User: The target is a phosphotyrosine protein phosphatase I domain-containing protein.

Target sequence: MNKTTKLPTALFVCVHNAGRSQMAEAFFNRLAKGKANALSAGTAPADAIDPTMVEAMREVGIDISGNKPKALTPDMVGQADVVVTMGCGAEGVCPATFVETEEWGLADPRGKPLPEVRTIRDEIRARVVELLNKVEHGNRSTR

Starting nanobody, numbered sequentially like the target: QVQLQESGGGLVQPGGSLRLSCAASGTDFRTSKMGWYRQAPGKERELVASIGVFGYTKYAESVEGRFTISRDNVKNTLYLQMNSLKPEDTAMYYCRDETRDSWGQGTQVTVSS

Predicted starting complex, target first:
Amino acid sequence: MNKTTKLPTALFVCVHNAGRSQMAEAFFNRLAKGKANALSAGTAPADAIDPTMVEAMREVGIDISGNKPKALTPDMVGQADVVVTMGCGAEGVCPATFVETEEWGLADPRGKPLPEVRTIRDEIRARVVELLNKVEHGNRSTR
Amino acid sequence: QVQLQESGGGLVQPGGSLRLSCAASGTDFRTSKMGWYRQAPGKERELVASIGVFGYTKYAESVEGRFTISRDNVKNTLYLQMNSLKPEDTAMYYCRDETRDSWGQGTQVTVSS
């Protein structure tokens, strides 16, 4: 392992770290296949991941039941090449950071029935694929 | 050792276009934030555009809407598409690996009628 080489790293942040950011982290790390890395955190983390989120992710072959919500730390921000915030403007306070930041204005899945959670899950997956494509290929288009 | 080599500069008339390239070697390009800088005679070097590891871009106000930064992480190449060029864009243009603080040798862009 080369000590001078780190993986491209994304940090996913929502309020509770019990739904959106957990799903994003899981999809990212699964789909990156070791070529990039993700972390997740909450600005006000919950005690546990919502069982409906666990079920929605199991439907697509990913088990997040063992994950624990955790608070955003400066060390996590320091590792990140991008910070992705997920609903913090509507639900709380967005973290202030010097790292490039992207907002995914995704609905809060807490308390929603599984079909609505599936919709949010699938949108997160699609956006993760787009992020990974950028790190693997760049933005080759010219205008 | 990181090496950055710019190309694509030249003489162009006002309103014209150029595309600068910067070939990177000796590093994992995917992990670097990259930027284009320029320096006109007698002036300080200034940021023109930057692009992050995940493709987030920033532009100097003076070039926004006219210049486009992009990267090809398969070819390890950074680009700057420069449209609607003006005489005040005349400068030596430098590629920078912002993460490793490495600079290229520069390529001259001259916009003159």
């Amino acid at each position: 392992m080369n000590k001078t080489t780190k993986l491209p790293t994304a940090l996913f942040v929502c309020v509770h770290n019990a739904g959106r950011s957990q799903m994003a982290e899981a999809f990212f790390n699964r789909l990156a296949k070791g070529k990039a890395n993700a972390l997740s955190a909450g600005t006000a983390p919950a005690d546990a991941i919502d069982p409906t989120m666990v079920e929605a992710m199991r439907e697509v072959g990913i088990d997040i039941s063992g994950n624990k919500p955790k608070a955003l730390t400066p060390d996590m921000v320091g590792q990140a090449d991008v910070v992705v915030t997920m609903g913090c403007g509507a639900e709380g306070v967005c973290p202030a950071t010097f790292v490039e930041t992207e907002e995914w204005g995704l609905a809060d899945p807490r308390g929603k029935p599984l079909p609505e959670v599936r919709t949010i899950r699938d949108e997160i997956r699609a956006r993760v694929v787009e992020l990974l494509n950028k790190v693997e290929h760049g933005n080759r288009s010219t205008r | 050792q990181v090496q950055l080599q710019e190309s694509g500069g030249g003489l162009v008339q006002p309103g014209g276009s150029l595309r600068l390239s910067c070939a990177a070697s000796g590093t994992d390009f995917r992990t670097s934030k990259m930027g284009w800088y320029r320096q006109a005679p007698g002036k300080e070097r200034e940021l023109v555009a930057s692009i992050g590891v995940f493709g987030y871009t920033k532009y100097a106000e003076s070039v926004e809407g006219r210049f486009t930064i992009s990267r090809d992480n398969v070819k390890n190449t950074l680009y700057l598409q420069m449209n609607s060029l003006k005489p005040e864009d005349t400068a030596m243009y430098y590629c920078r690996d912002e993460t490793r603080d490495s600079w290229g040798q520069g390529t001259q862009v001259t916009v003159s009628s």

Reply: All structures and effects described here are model predictions, untested by experiment.

User: Do R30Y and Y56S together cost us any binding?

Reply: No, predicted binding improves, and this candidate becomes the working design. In CDR1, Tyr30 keeps arginine's hydrogen bond to the target's Lys35 backbone and adds packing against Pro8, Lys35 and Val135. In CDR2, Ser56 preserves contact with the target's Glu100 and adds a hydrogen bond to it. Either edit could be responsible.

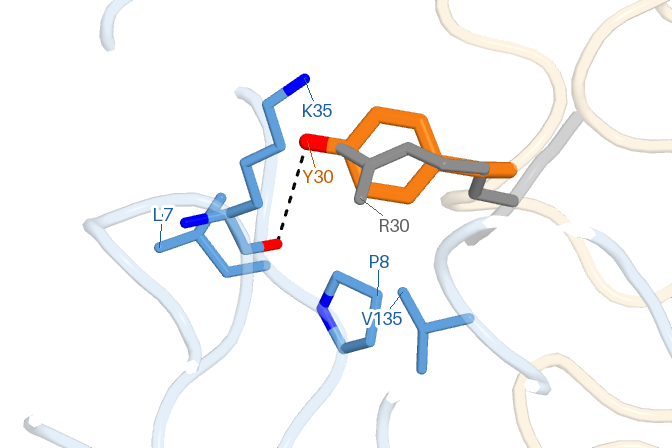
R30Y beside target Leu7, Pro8, Lys35 and Val135, with the old side chain gray, the new orange and the target blue. The close-ups each come from a single predicted structure, whose polar contacts are dashed; the text follows the consensus of the predictions, so the two can differ.

User: Categorise Y30L: affinity-enhancing, affinity-reducing or affinity-neutral?

Reply: Affinity-reducing, by prediction. Leucine loses the Lys35 hydrogen bond and only grazes the target's Pro8 and Val135. Being hydrophobic is apparently not enough here, so Tyr30 stays.

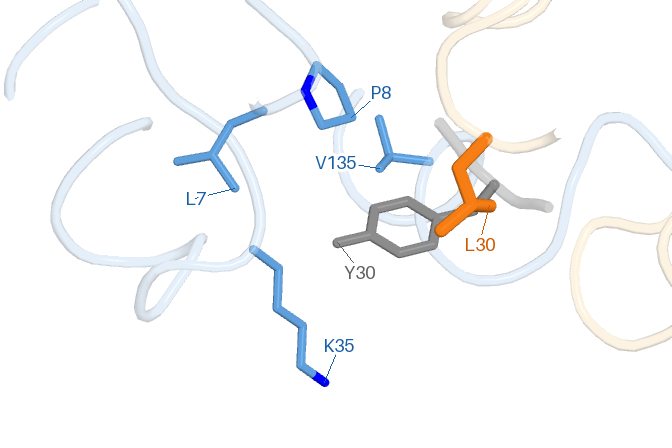
Y30L with target Leu7, Pro8, Lys35 and Val135.

User: What's the verdict on Y30S?

Reply: Unfavourable, with much weaker predicted binding. Only a faint contact with the target's Val135 survives. Serine has a hydroxyl, as tyrosine does, but probably lacks the reach to use it.

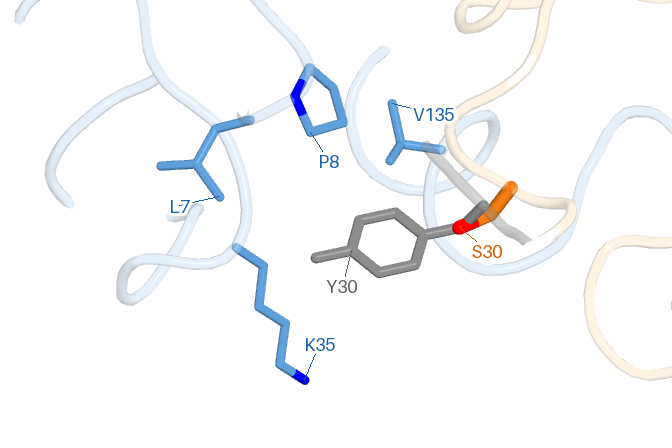
Y30S with target Leu7, Pro8, Lys35 and Val135.

User: In the model, does F54G tighten or loosen the complex?

Reply: It loosens the modelled complex greatly. The binder's Phe54, in CDR2, nestles among the target's Pro8, Thr9, Ala10, Phe28, Asp81, Val82, Leu131 and Val135. Glycine presumably leaves this largely hydrophobic pocket empty, and no reliable pose emerges.

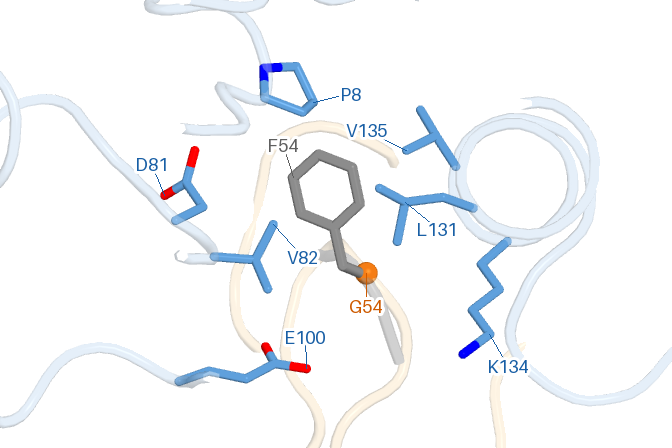
F54G overlaid on the earlier pose, with target residues including Pro8, Val82 and Leu131.

User: Is there a binding cost to I51R with S56M?

Reply: Yes, a large predicted loss. In CDR2, Arg51 hydrogen-bonds to the target's Asn139, which isoleucine only brushed, while Met56 touches Glu100 without serine's hydrogen bond. The binder's Val53 also loses contact with Asp81, and its Asn73 loses a hydrogen bond to the Lys134 backbone. Neither edit can be blamed individually, and neither is kept.

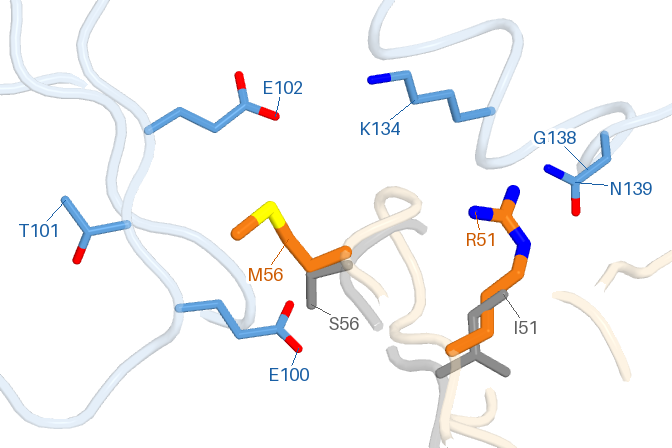
I51R and S56M with target residues including Glu100, Glu102 and Asn139.

User: How would you categorise I51Y with F54I?

Reply: Strongly affinity-reducing in the model, which cannot place this candidate with confidence. Isoleucine may fill the target's pocket poorly, or tyrosine may crowd the region near its Asn139; the pair doesn't separate these possibilities.

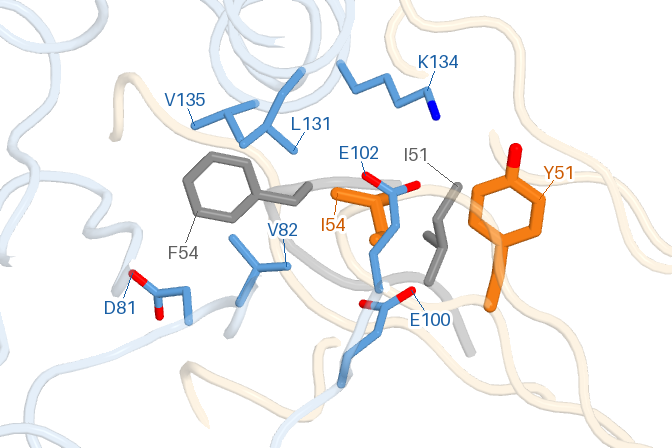
I51Y and F54I with target residues including Val82, Leu131 and Val135.

User: And the verdict on S56F?

Reply: Favourable: predicted binding improves, and Phe56 joins the working design. It gives up serine's hydrogen bond but lies against both Glu100 and Val82 of the target. The added nonpolar contact seems to be worth more than that bond.

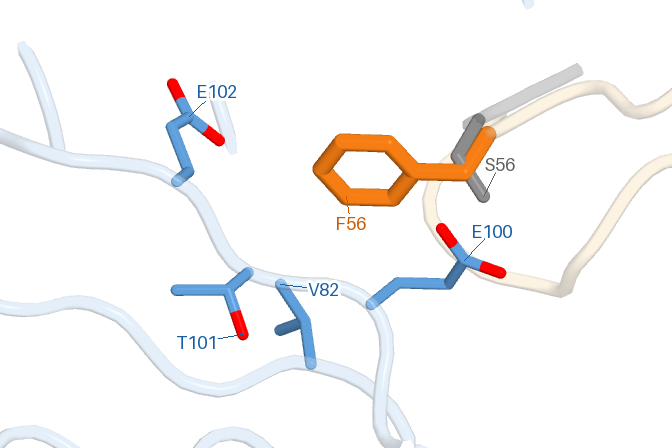
S56F with target Val82, Glu100, Thr101 and Glu102.

User: Does F54Q tighten or loosen the complex?

Reply: It loosens the predicted complex sharply, leaving no dependable pose. Glutamine's polar amide is probably a poor substitute for a ring among the target's Phe28, Val82 and Leu131.

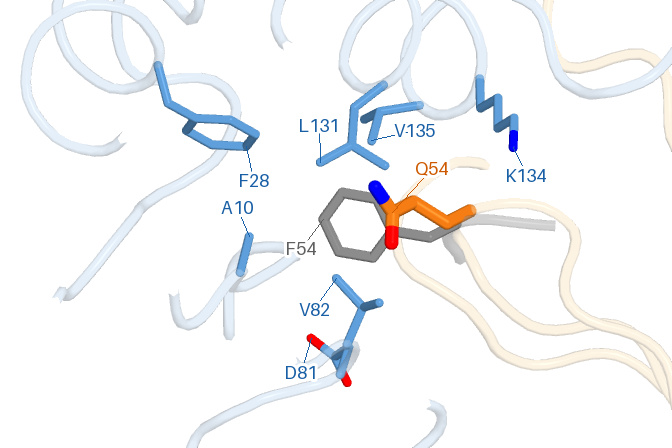
F54Q overlaid on the earlier pose, with target residues including Phe28, Val82 and Leu131.

User: Does E98R cost us anything?

Reply: No, predicted binding holds about level. Neither residue at this CDR3 position contacts the target consistently, which may explain why reversing the charge matters so little. The binder's Phe56 picks up contact with the target's Glu102, but the edit isn't adopted.

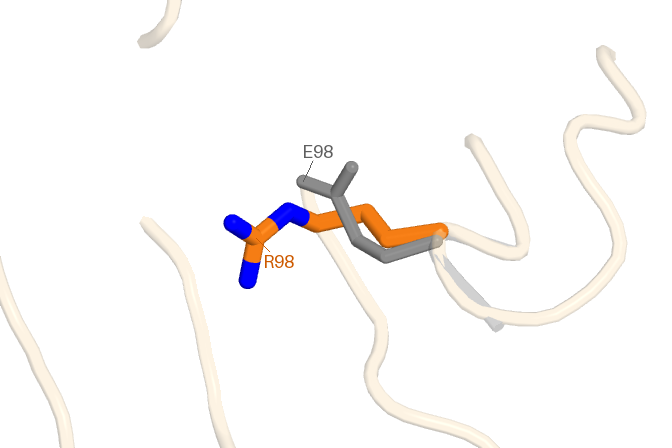
E98R, with no target residue close enough to draw.

User: Which category does V53M fall into?

Reply: Affinity-neutral, as predicted. In CDR2, methionine rests on the same target residues as valine, Pro8 and Asp81. Its extra length finds no new partner, and Val53 stays.

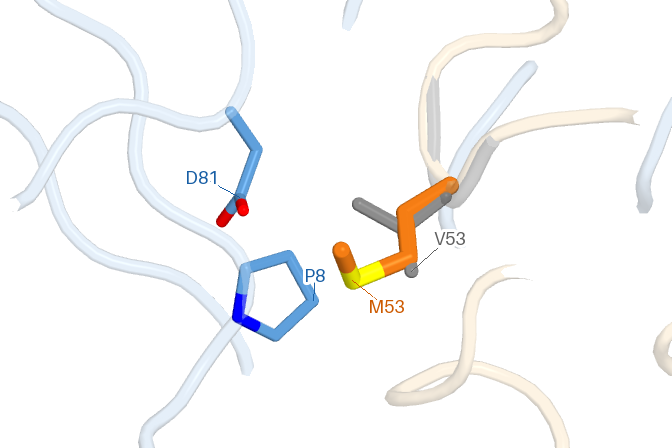
V53M with target Pro8 and Asp81.

User: What's the verdict on F54Y?

Reply: Unfavourable: predicted binding falls steeply, and the pose becomes uncertain. Tyrosine adds only a hydroxyl, which suggests that the target's pocket has no room or no hydrogen-bond partner for it.

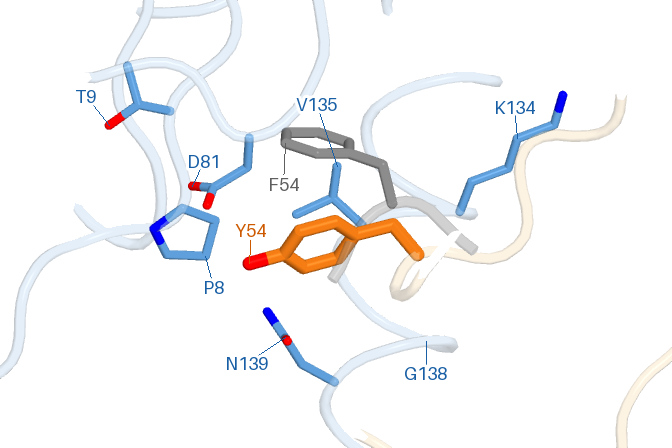
F54Y with target residues including Pro8, Asp81 and Val135.

User: Is the complex tighter or looser with G55L?

Reply: Much tighter in the model, so Leu55 enters the working design. Glycine at this CDR2 position hardly reached the target's Asn139; leucine packs against Lys134, Gly138 and Asn139, probably covering surface left unused. In the binder's framework, Val74 gains contact with the target's Arg140, though Asn73 loses its hydrogen bond to the Lys134 backbone.

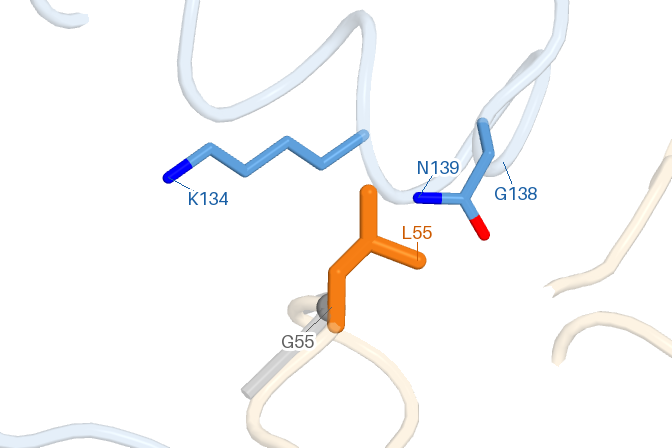
G55L with target Lys134, Gly138 and Asn139.

User: Does F54L cost us binding?

Reply: Yes, the predicted loss is large, and the candidate has no trustworthy pose. Leucine is hydrophobic but smaller and branched, so the target's pocket seems to demand phenylalanine's flat shape too.

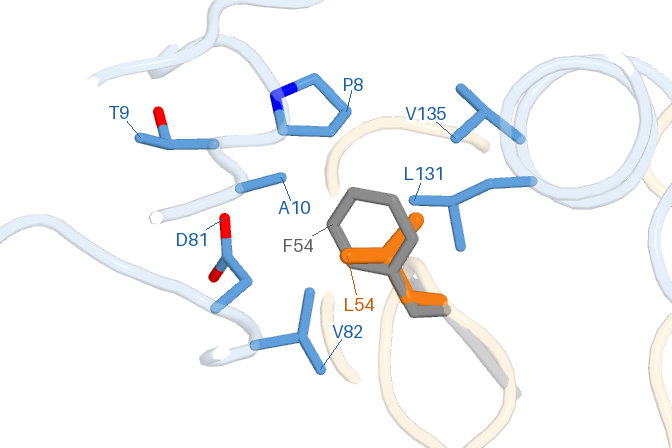
F54L with target residues including Ala10, Val82 and Leu131.

User: How would you categorise Y30V?

Reply: Strongly affinity-reducing, by prediction. Valine loses the hydrogen bond to the target's Lys35 and merely skims Pro8 and Val135, probably because it is too short. New contacts elsewhere, with the target's Leu7, Thr101 and Arg140 backbone, don't compensate.

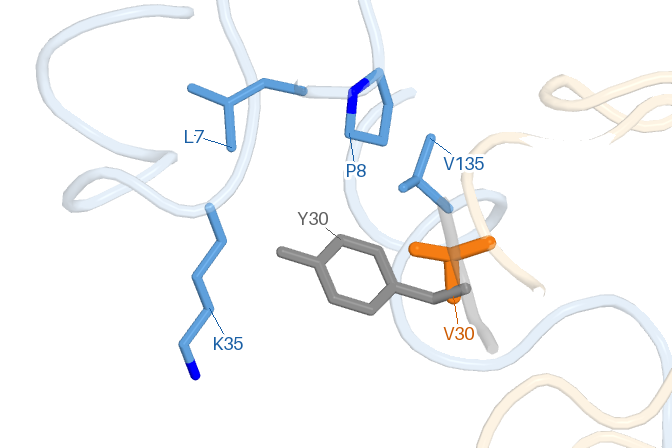
Y30V with target Leu7, Pro8, Lys35 and Val135.

User: What's the verdict on Y30R with F56R?

Reply: Unfavourable, with far weaker predicted binding. Arg30 keeps the target's Lys35 backbone bond and Val135 contact but loses Pro8. Arg56 touches only Glu100, where phenylalanine also covered Val82 and Glu102. It forms no salt bridge despite its acidic neighbours, though its share of the loss is unclear.

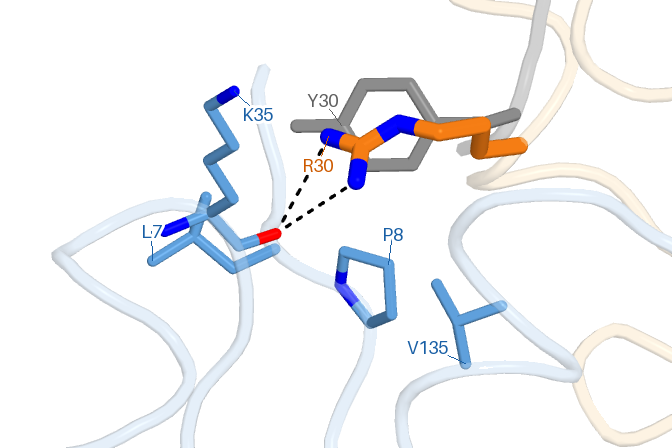
Y30R with target Leu7, Pro8, Lys35 and Val135.

User: Does Y30R alone tighten or loosen the complex?

Reply: It loosens the modelled complex greatly. The hydrogen bond to the target's Lys35 remains, but the packing against Pro8, Lys35 and Val135 goes. With the edit isolated, that packing looks like the source of tyrosine's advantage.

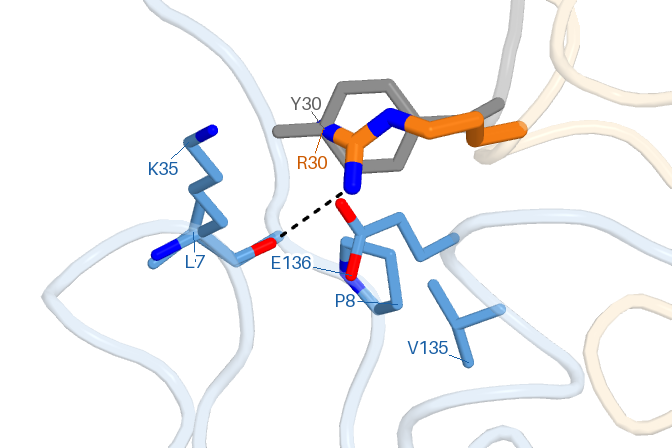
Y30R with target Leu7, Pro8, Lys35, Val135 and Glu136.

User: Do F54R and F56L together cost us anything?

Reply: Yes, predicted binding drops heavily, with no credible pose. Both rings are gone, and arginine would bring a charge into the target's hydrophobic pocket. Earlier results make F54R the likelier cause, but F56L is not tested alone.

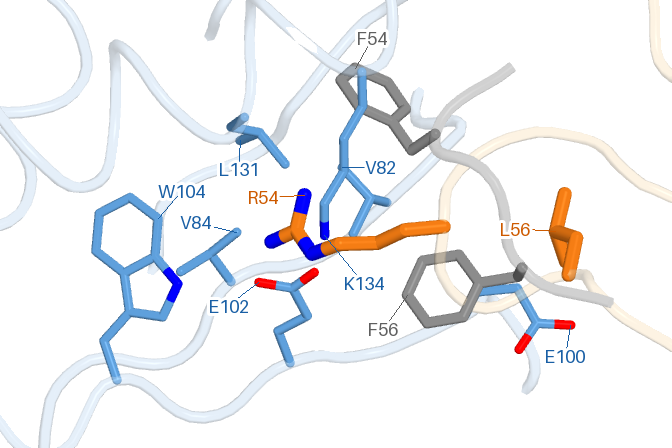
F54R and F56L overlaid on the earlier pose, with target residues including Val82, Glu100 and Leu131.

User: Which category fits Y30R with F56K?

Reply: Strongly affinity-reducing in the model. Arg30 again holds only its bond to the target's Lys35. Lys56 touches Glu100 and hydrogen-bonds to the Thr101 backbone but gives up Val82 and Glu102, and the binder's Phe54 loses contact with Pro8. Y30R is already costly alone, so lysine's own effect is unresolved.

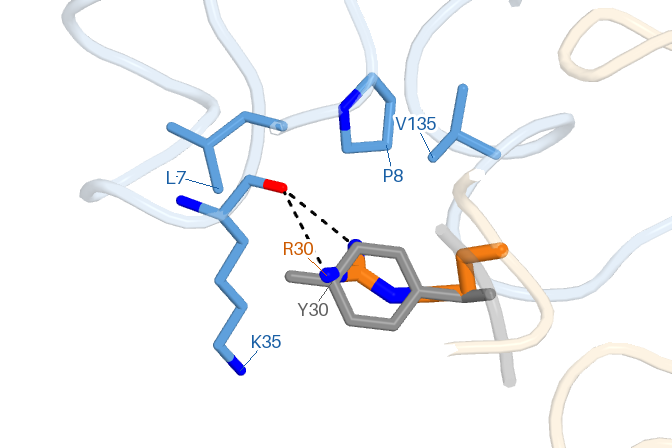
Y30R with target Leu7, Pro8, Lys35 and Val135.

User: Which design comes out best overall?

Reply: The working design, which differs from the start by R30Y, G55L and Y56F. It is predicted to bind far better, with a confidently modelled interface.

Final sequence: QVQLQESGGGLVQPGGSLRLSCAASGTDFYTSKMGWYRQAPGKERELVASIGVFLFTKYAESVEGRFTISRDNVKNTLYLQMNSLKPEDTAMYYCRDETRDSWGQGTQVTVSS

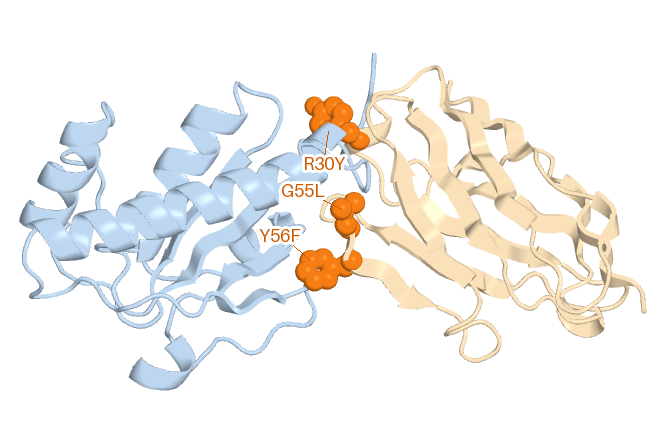
The final complex, with the target pale blue, the binder pale orange and the changed side chains as orange spheres.

User: What does this target want from a binder?

Reply: The predictions favour phenylalanine at binder position 54, filling the pocket around the target's Phe28, Val82, Leu131 and Val135. At 30 they favour tyrosine, which combines a hydrogen bond to the Lys35 backbone with packing on Pro8 and Val135. Leucine at 55 covers the target's Lys134, Gly138 and Asn139, and phenylalanine at 56 spans Val82, Glu100 and Glu102.

Binder framework residues 70 to 74 lie along the target's Val135 to Arg140 stretch, partly through backbone hydrogen bonds, though no edit probes them. Position 53 tolerates methionine, and 98 tolerates a charge reversal.

The predictions argue against replacing Phe54, even with tyrosine or leucine, and against shorter side chains or arginine at 30. Larger residues at 51 and positive charges at 56 appear only in losing pairs, so the case against them is less certain.